# Tuning a nanobody against a Marinococcus cyclase

A valine on a β-strand of this Marinococcus cyclase lay at the meeting point of all three CDR loops of the starting nanobody, with neighbouring strands and a helix completing the site. All structures and outcomes below came from a computational model, so they are likely but untested predictions.

Target, possibly a single domain: MFKGVFEAQTVVPASREEVWNYFGDPVQLEEMTEFPEVEVESSGKTEAGAEIRLYLYFGIWKTVWDSVITYVDAPNAFQDEGKKLPFPFISWKHTHTFQELGPLTGVHDYIEFESVVPAWMVKCFLNGMFKNRKAFVVKQFSTENKRSSAF

Starting nanobody: QVQLVESGGGLVQAGGSLRLSCAASERTFNFDAMGWFRQAPGKEREFVAAIYLEVDVIDYADSVKGRFTISRDNNKNTISLQMNSLKPEDTAVYYCAAIDSEPRGGIPWFIIHWGQGTQVTVSS

Predicted complex (target, then binder):
Amino acid sequence: MFKGVFEAQTVVPASREEVWNYFGDPVQLEEMTEFPEVEVESSGKTEAGAEIRLYLYFGIWKTVWDSVITYVDAPNAFQDEGKKLPFPFISWKHTHTFQELGPLTGVHDYIEFESVVPAWMVKCFLNGMFKNRKAFVVKQFSTENKRSSAF
Amino acid sequence: QVQLVESGGGLVQAGGSLRLSCAASERTFNFDAMGWFRQAPGKEREFVAAIYLEVDVIDYADSVKGRFTISRDNNKNTISLQMNSLKPEDTAVYYCAAIDSEPRGGIPWFIIHWGQGTQVTVSS
């Protein structure tokens, strides 16, 4: 068994409220994840006890990732934990934190995991995924940012 | 020393141009973003333009889009703001900002570094 921690930091050109509403909607994972392809099944509410099912597609292979929201402190933070996880994960706890940076928002992802493969292998994969996610999210808000000063 | 040093502010007539520069005394590759904010008297500090360095994305406030251009100079520690077609409404103190993030195991994760500000005054 291998334990690890992965962190990612993203500066988003939008208010904390806008960013919170975006990340609080699990369906957004479908767009920000290029590989594996993600399909989200959710009740549409981010609240403690809410369950989220993801279908992950690796070409012709399909697997399931079930999570439960374990903590919500809107608009500051929320946390999800793995309930049913695919190989190589044994456990997964993901803390999402949102910090106001004037008109911008700092998003911090803090992931604690256990896996059957070495932690450095998992971190390499997550690093690639989150780098792509970061670029997508920044671009998403850049083109749709209403610029609070103009209003 | 770890400082943001701004230059290029001043007095200009409406319709004129001005170029602001901001040099970071440290390596800018450690920053998540660099950009410009402004604050007019009696108003809150507002976003003007930013470069998101890791992803190389540029963003502008609607009020300056098409008139202002942010760029990263070949001297990797420097960003610039070219301000064209200036209006009296652009009168403000312009602040350079740089944002870094360090894993510290606690909150907050992000730190904004501010320059001292440079005054831009656009006369009618």

Numbering is sequential along each chain. Each step mutated the baseline, meaning the best binder up to that point.

## 1. Phe110Trp

In CDR3, Phe110 lay against target Gln9, Thr10, Val11, Gln99, Leu101, Gly106 and Val107, and its backbone hydrogen-bonded to Gln99. One would expect the Trp variant to bind more weakly than the baseline, and it was dropped. No reliable pose emerged, suggesting that the larger indole did not suit this pocket.

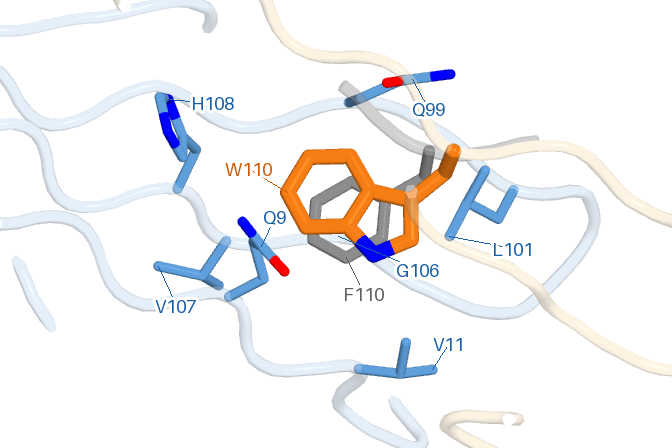
Phe110Trp near target Val11, Gln99 and Leu101, with the old side chain gray, the new one orange and the target's residues blue. These views use one predicted model apiece and draw its polar contacts as dashes; a bond that most other predictions lack is treated as absent in the text.

## 2. Pro103Arg

Pro103 in CDR3 only grazed target Glu7. Predicted binding was enhanced by Arg, and this became the baseline.

Arg103 formed a salt bridge with Glu7, a plausible source of the gain. Binder Asp32 and Ser101 also gained hydrogen bonds to target Gln9, and binder Pro108 met target His108, although a few other CDR3 contacts lapsed.

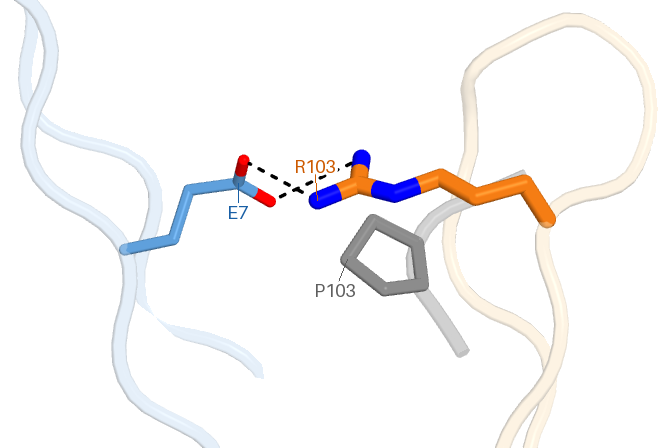
Pro103Arg beside target Glu7, with the old binder laid onto the new pose.

## 3. Phe110Tyr

This mutation added a hydroxyl to the ring lying among target Val11, Leu101 and their neighbours. The model left the binder less able to bind, so Phe stayed. The variant could not be placed confidently; the pocket may have lacked room or a partner for the hydroxyl.

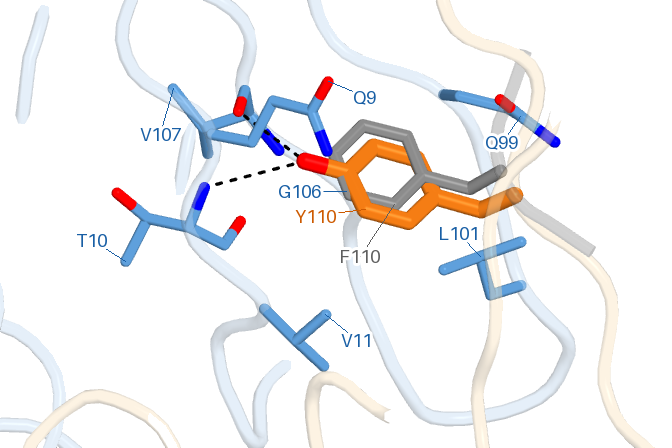
Phe110Tyr among target Val11, Leu101, Gly106 and Val107.

## 4. Ser101Gly

Ser101 in CDR3 hydrogen-bonded to target Gln9. The Gly variant behaved as a poorer binder in the model and was discarded. It still bonded to Gln9 through its backbone, and binder Arg103 gained packing against target Glu7, so the contacts hardly explained the loss. Perhaps Ser held the loop in a more favourable shape.

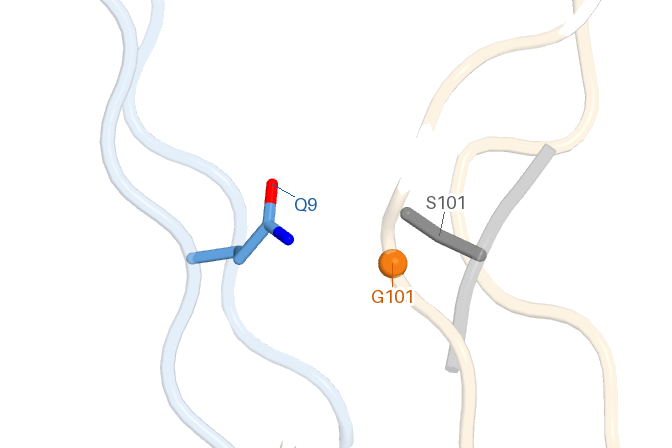
Ser101Gly beside target Gln9.

## 5. Pro108Phe

The binder's Pro108, in CDR3, rested on the target's His108. One would expect the Phe variant to bind more tightly, and it took over as the baseline.

The ring kept His108 and reached target Gln9 too, probably covering more of the sheet than Pro could. Binder Asp32 now packed against Gln9, and binder Ile99 regained target Leu101, while binder Asp59 lost a hydrogen bond to the backbone of target Thr143.

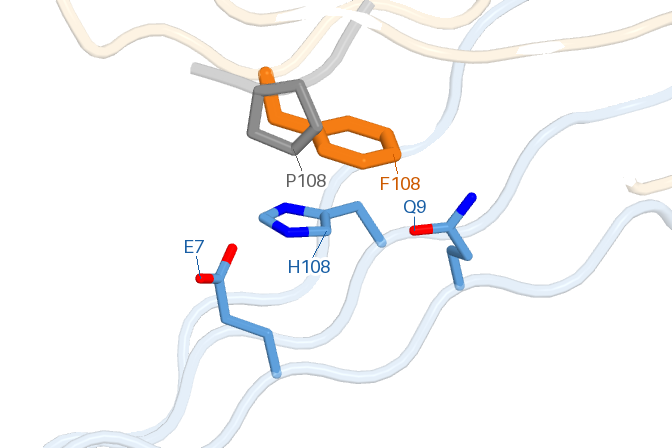
Pro108Phe near target Glu7, Gln9 and His108.

## 6. Asp32Ser

Asp32 in CDR1 hydrogen-bonded to target Gln9 and packed against both Gln9 and Val11. Ser diminished the computed binding and was not kept. It preserved the hydrogen bond but lost the packing, and binder Ser101 let go of Gln9. The shorter side chain was probably unable to do both jobs.

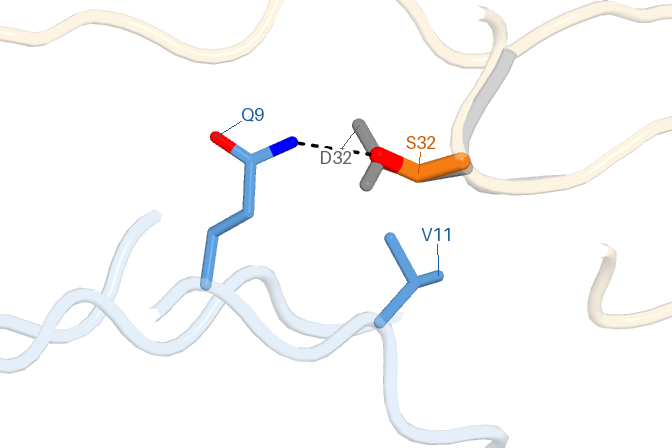
Asp32Ser beside target Gln9 and Val11.

## 7. Asp32Thr

Next, a β-branched residue replaced the Asp bridging target Gln9 and Val11. Thr was predicted to leave the nanobody less able to bind, so Asp remained. It touched Val11 but lost Gln9, and binder Val55 slipped off target Val138. Ser and Thr each seemed to supply only part of what Asp offered.

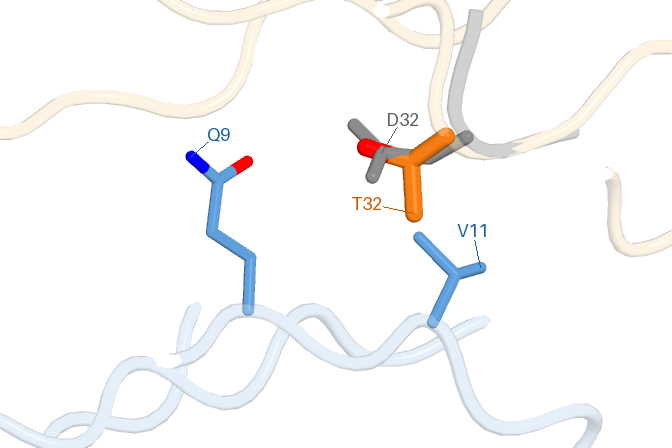
Asp32Thr beside target Gln9 and Val11.

## 8. Val57Ile and Ile99Leu

Val57 in CDR2 leaned on the target helix at Val138 and Lys139, while Ile99 in CDR3 covered target Val11 and Leu101. The double variant behaved as a badly compromised binder in the model and was rejected.

Both residues kept their partners, with Ile57 adding target Ala135 and Leu99 adding target Leu104. The contacts therefore did not explain the loss, and neither mutation could be singled out.

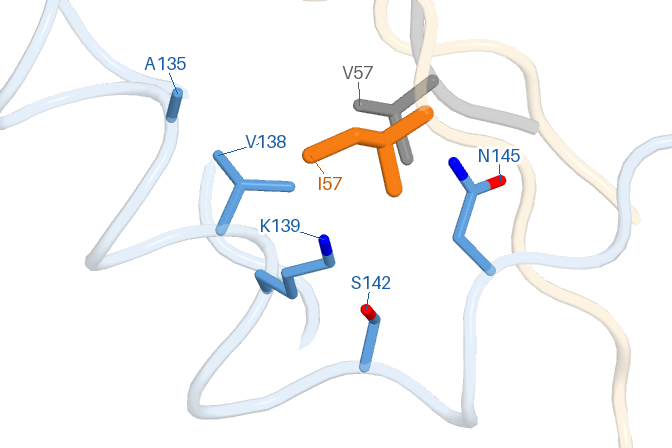
Val57Ile against target Ala135, Val138 and Lys139.

## 9. Asp59Ser and Phe108Asn

Asp59 in CDR2 touched target Ser142, and binder Phe108 covered target Gln9 and His108. One would expect this pair to bind far more weakly, and the baseline stood.

Ser59 added target Pro13, while Asn108 hydrogen-bonded to Gln9 and made a backbone hydrogen bond with His108. However, the pose shifted: binder Asp32 lost its packing, and binder Val55 left target Val138. Polar bonds may have been a poor substitute for the ring, though Ser59 could also have contributed.

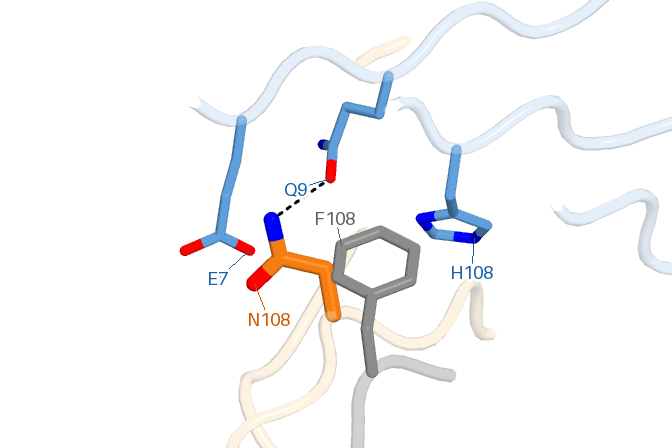
Phe108Asn near target Glu7, Gln9 and His108.

## 10. Trp109Ile

Trp109 in CDR3 lay against target Gln99. Predicted binding was essentially unaffected by Ile, and the baseline was retained. Ile only brushed Gln99, while binder Asp59 picked up hydrogen bonds and packing with target Thr143. The indole apparently contributed little, or its loss was offset.

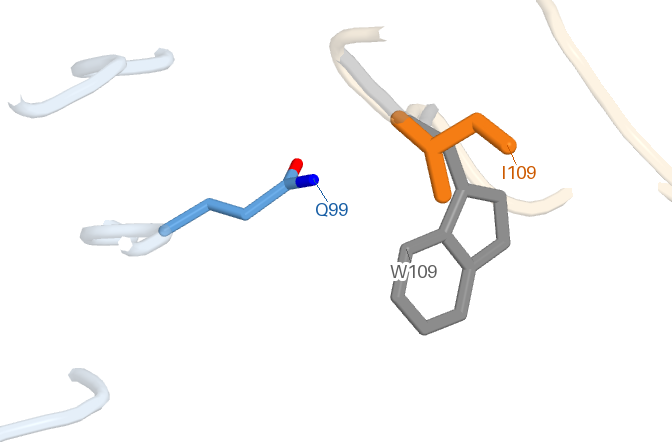
Trp109Ile beside target Gln99.

## 11. Trp109Phe

Here a smaller aromatic replaced the indole resting on target Gln99. The model left the binder about as able to bind as before, so Trp stayed. Phe made scant contact with Gln99, and binder Asp59 again hydrogen-bonded to target Thr143. Close packing at this position seemed dispensable.

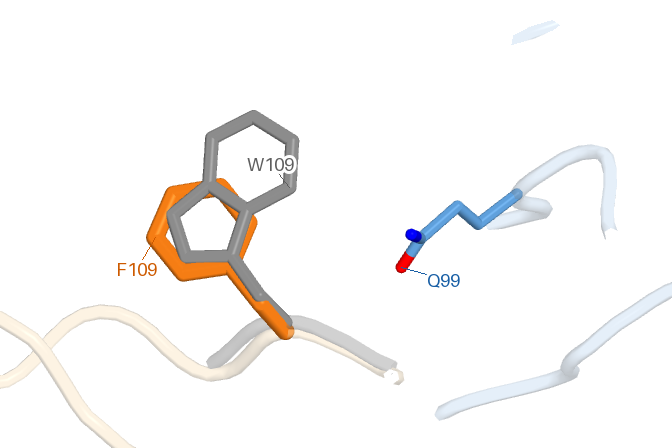
Trp109Phe beside target Gln99.

## 12. Phe110Thr

This step put a small polar residue where Phe110 filled the pocket around target Val11 and Leu101. The variant behaved as a far weaker binder in the model and was discarded. It gave no dependable pose. With larger, hydroxylated and smaller replacements all faring worse, the pocket appeared closely matched to a plain phenyl ring.

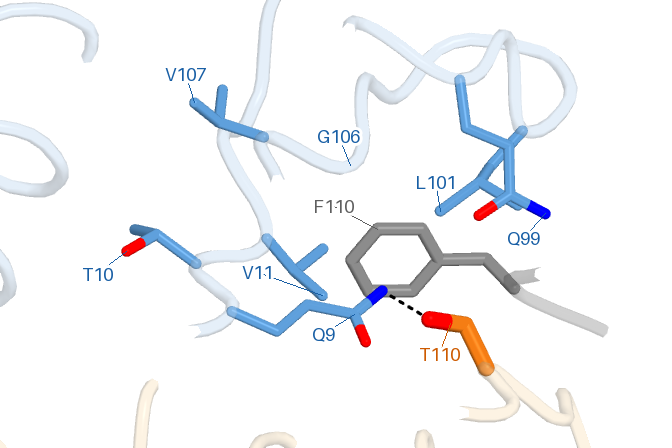
Phe110Thr among target Val11, Gln99, Leu101 and Val107.

## 13. Ile99Glu

The binder's Ile99 sat on the nonpolar side chains of target Val11 and Leu101. One would expect the Glu variant to bind much more weakly, and it was dropped. The model settled on no convincing pose, probably because burying a carboxylate against hydrocarbon costs hydration and gives little back.

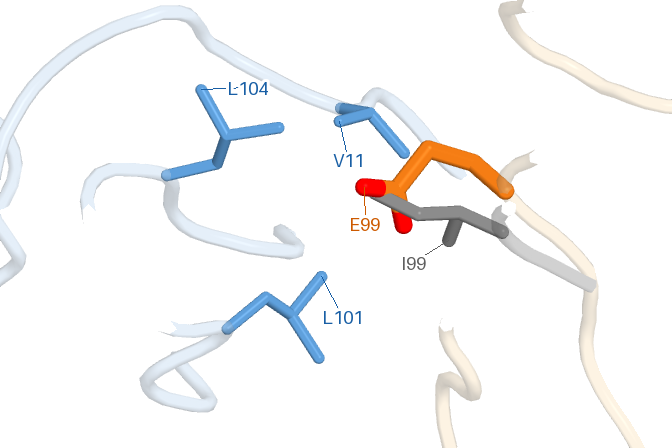
Ile99Glu near target Val11, Leu101 and Leu104.

## 14. Tyr52Met and Trp109Thr

Tyr52 in CDR2 contacted target Val11, Pro13 and Val138, while binder Trp109 rested on target Gln99. Together the mutations enhanced predicted binding, and both entered the baseline.

Met52 kept Tyr's partners, and Thr109 hydrogen-bonded to Gln99. Framework Phe47 gained target Pro103, and binder Asp59 moved from target Ser142 to Pro13. Flexible Met may have fitted better between strand and helix, or Thr may have better suited the Gln amide; neither was tested alone.

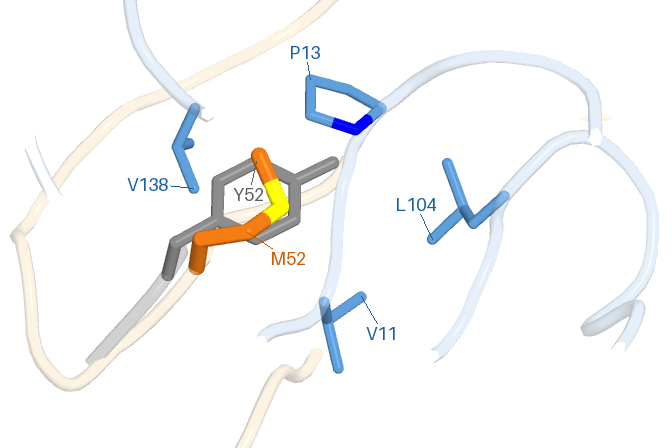
Tyr52Met among target Val11, Pro13, Leu104 and Val138.

## 15. Val57Asp and Ile58Asn

In CDR2, Val57 packed against target Val138 and Lys139, whereas Ile58 hardly reached target Ser142. The pair was predicted to leave the binder far less able to bind and was rejected.

Asp57 kept Val138 but lost Lys139, forming no salt bridge, and Asn58 stayed peripheral. A charge beside Val138 may have been costly, or losing Ile58 may have unsettled the loop. Both replacements of Val57 had come with a second mutation, so its own role stayed uncertain.

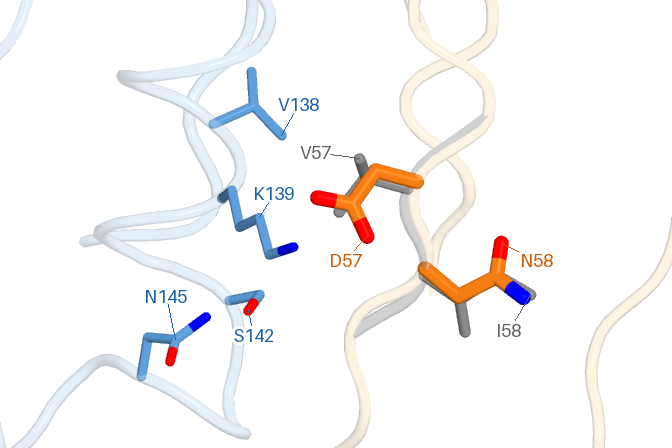
Val57Asp and Ile58Asn near target Val138, Lys139 and Ser142.

## 16. Glu54Thr and Ser101Pro

Glu54 in CDR2 packed against target Lys134 and formed a salt bridge with it, while binder Ser101 hydrogen-bonded to target Gln9. The variant behaved as a weaker binder in the model and was not adopted.

Thr54 made no lasting target contact, Pro101 merely packed against Gln9, and binder Asp32 lost its packing there. Either missing polar interaction could have accounted for the decline.

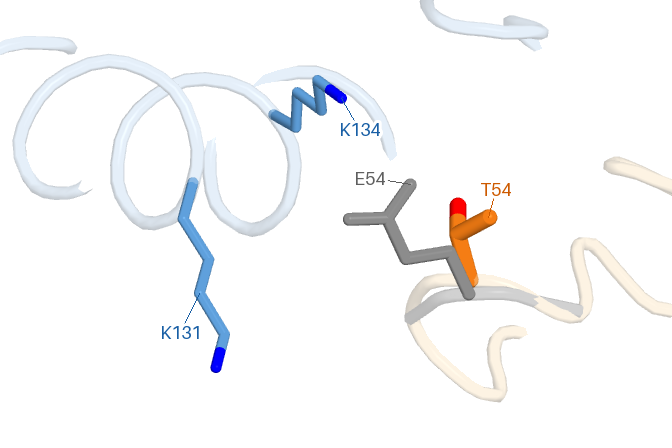
Glu54Thr near target Lys131 and Lys134.

## The resulting design

The best design came from step 14 and carried Tyr52Met, Pro103Arg, Pro108Phe and Trp109Thr. It had a confidently modelled interface and was predicted to bind far better than the starting nanobody.

Final sequence: QVQLVESGGGLVQAGGSLRLSCAASERTFNFDAMGWFRQAPGKEREFVAAIMLEVDVIDYADSVKGRFTISRDNNKNTISLQMNSLKPEDTAVYYCAAIDSERRGGIFTFIIHWGQGTQVTVSS

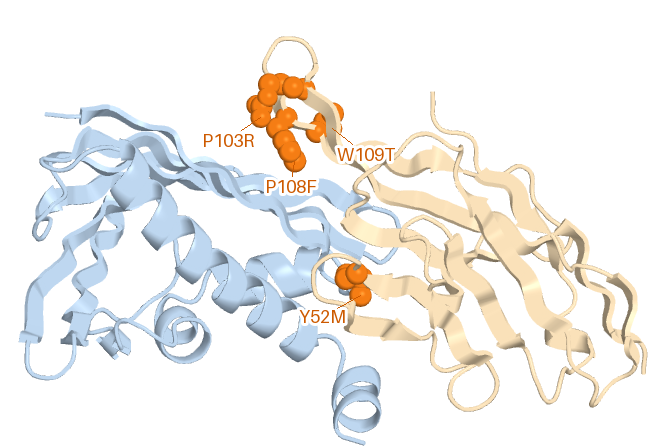
The final complex, with the target pale blue, the binder pale orange and side chains that differ from the start as orange spheres.

## What this target wants

The predictions favoured a nonpolar core over target Val11 and Leu101, built from binder Phe110 and Ile99. Toward the helix, the preferred design placed Met52, Val55 and Val57 against target Val138.

Around that core, the model favoured Arg103 opposite target Glu7, Phe108 across target Gln9 and His108, and Asp32 and Ser101 hydrogen-bonding to Gln9. Binder position 109 tolerated varied side chains. Thr there, like Met52 and the Glu54 salt bridge to target Lys134, had support only from paired mutations.

The predictions argued against replacing binder Phe110, putting an acid at 99, swapping Asp32 for Ser or Thr, or stripping the side chain from Ser101. They also argued against trusting extra contacts alone, since even a conservative pair of mutations that touched more of the target was predicted to bind far worse.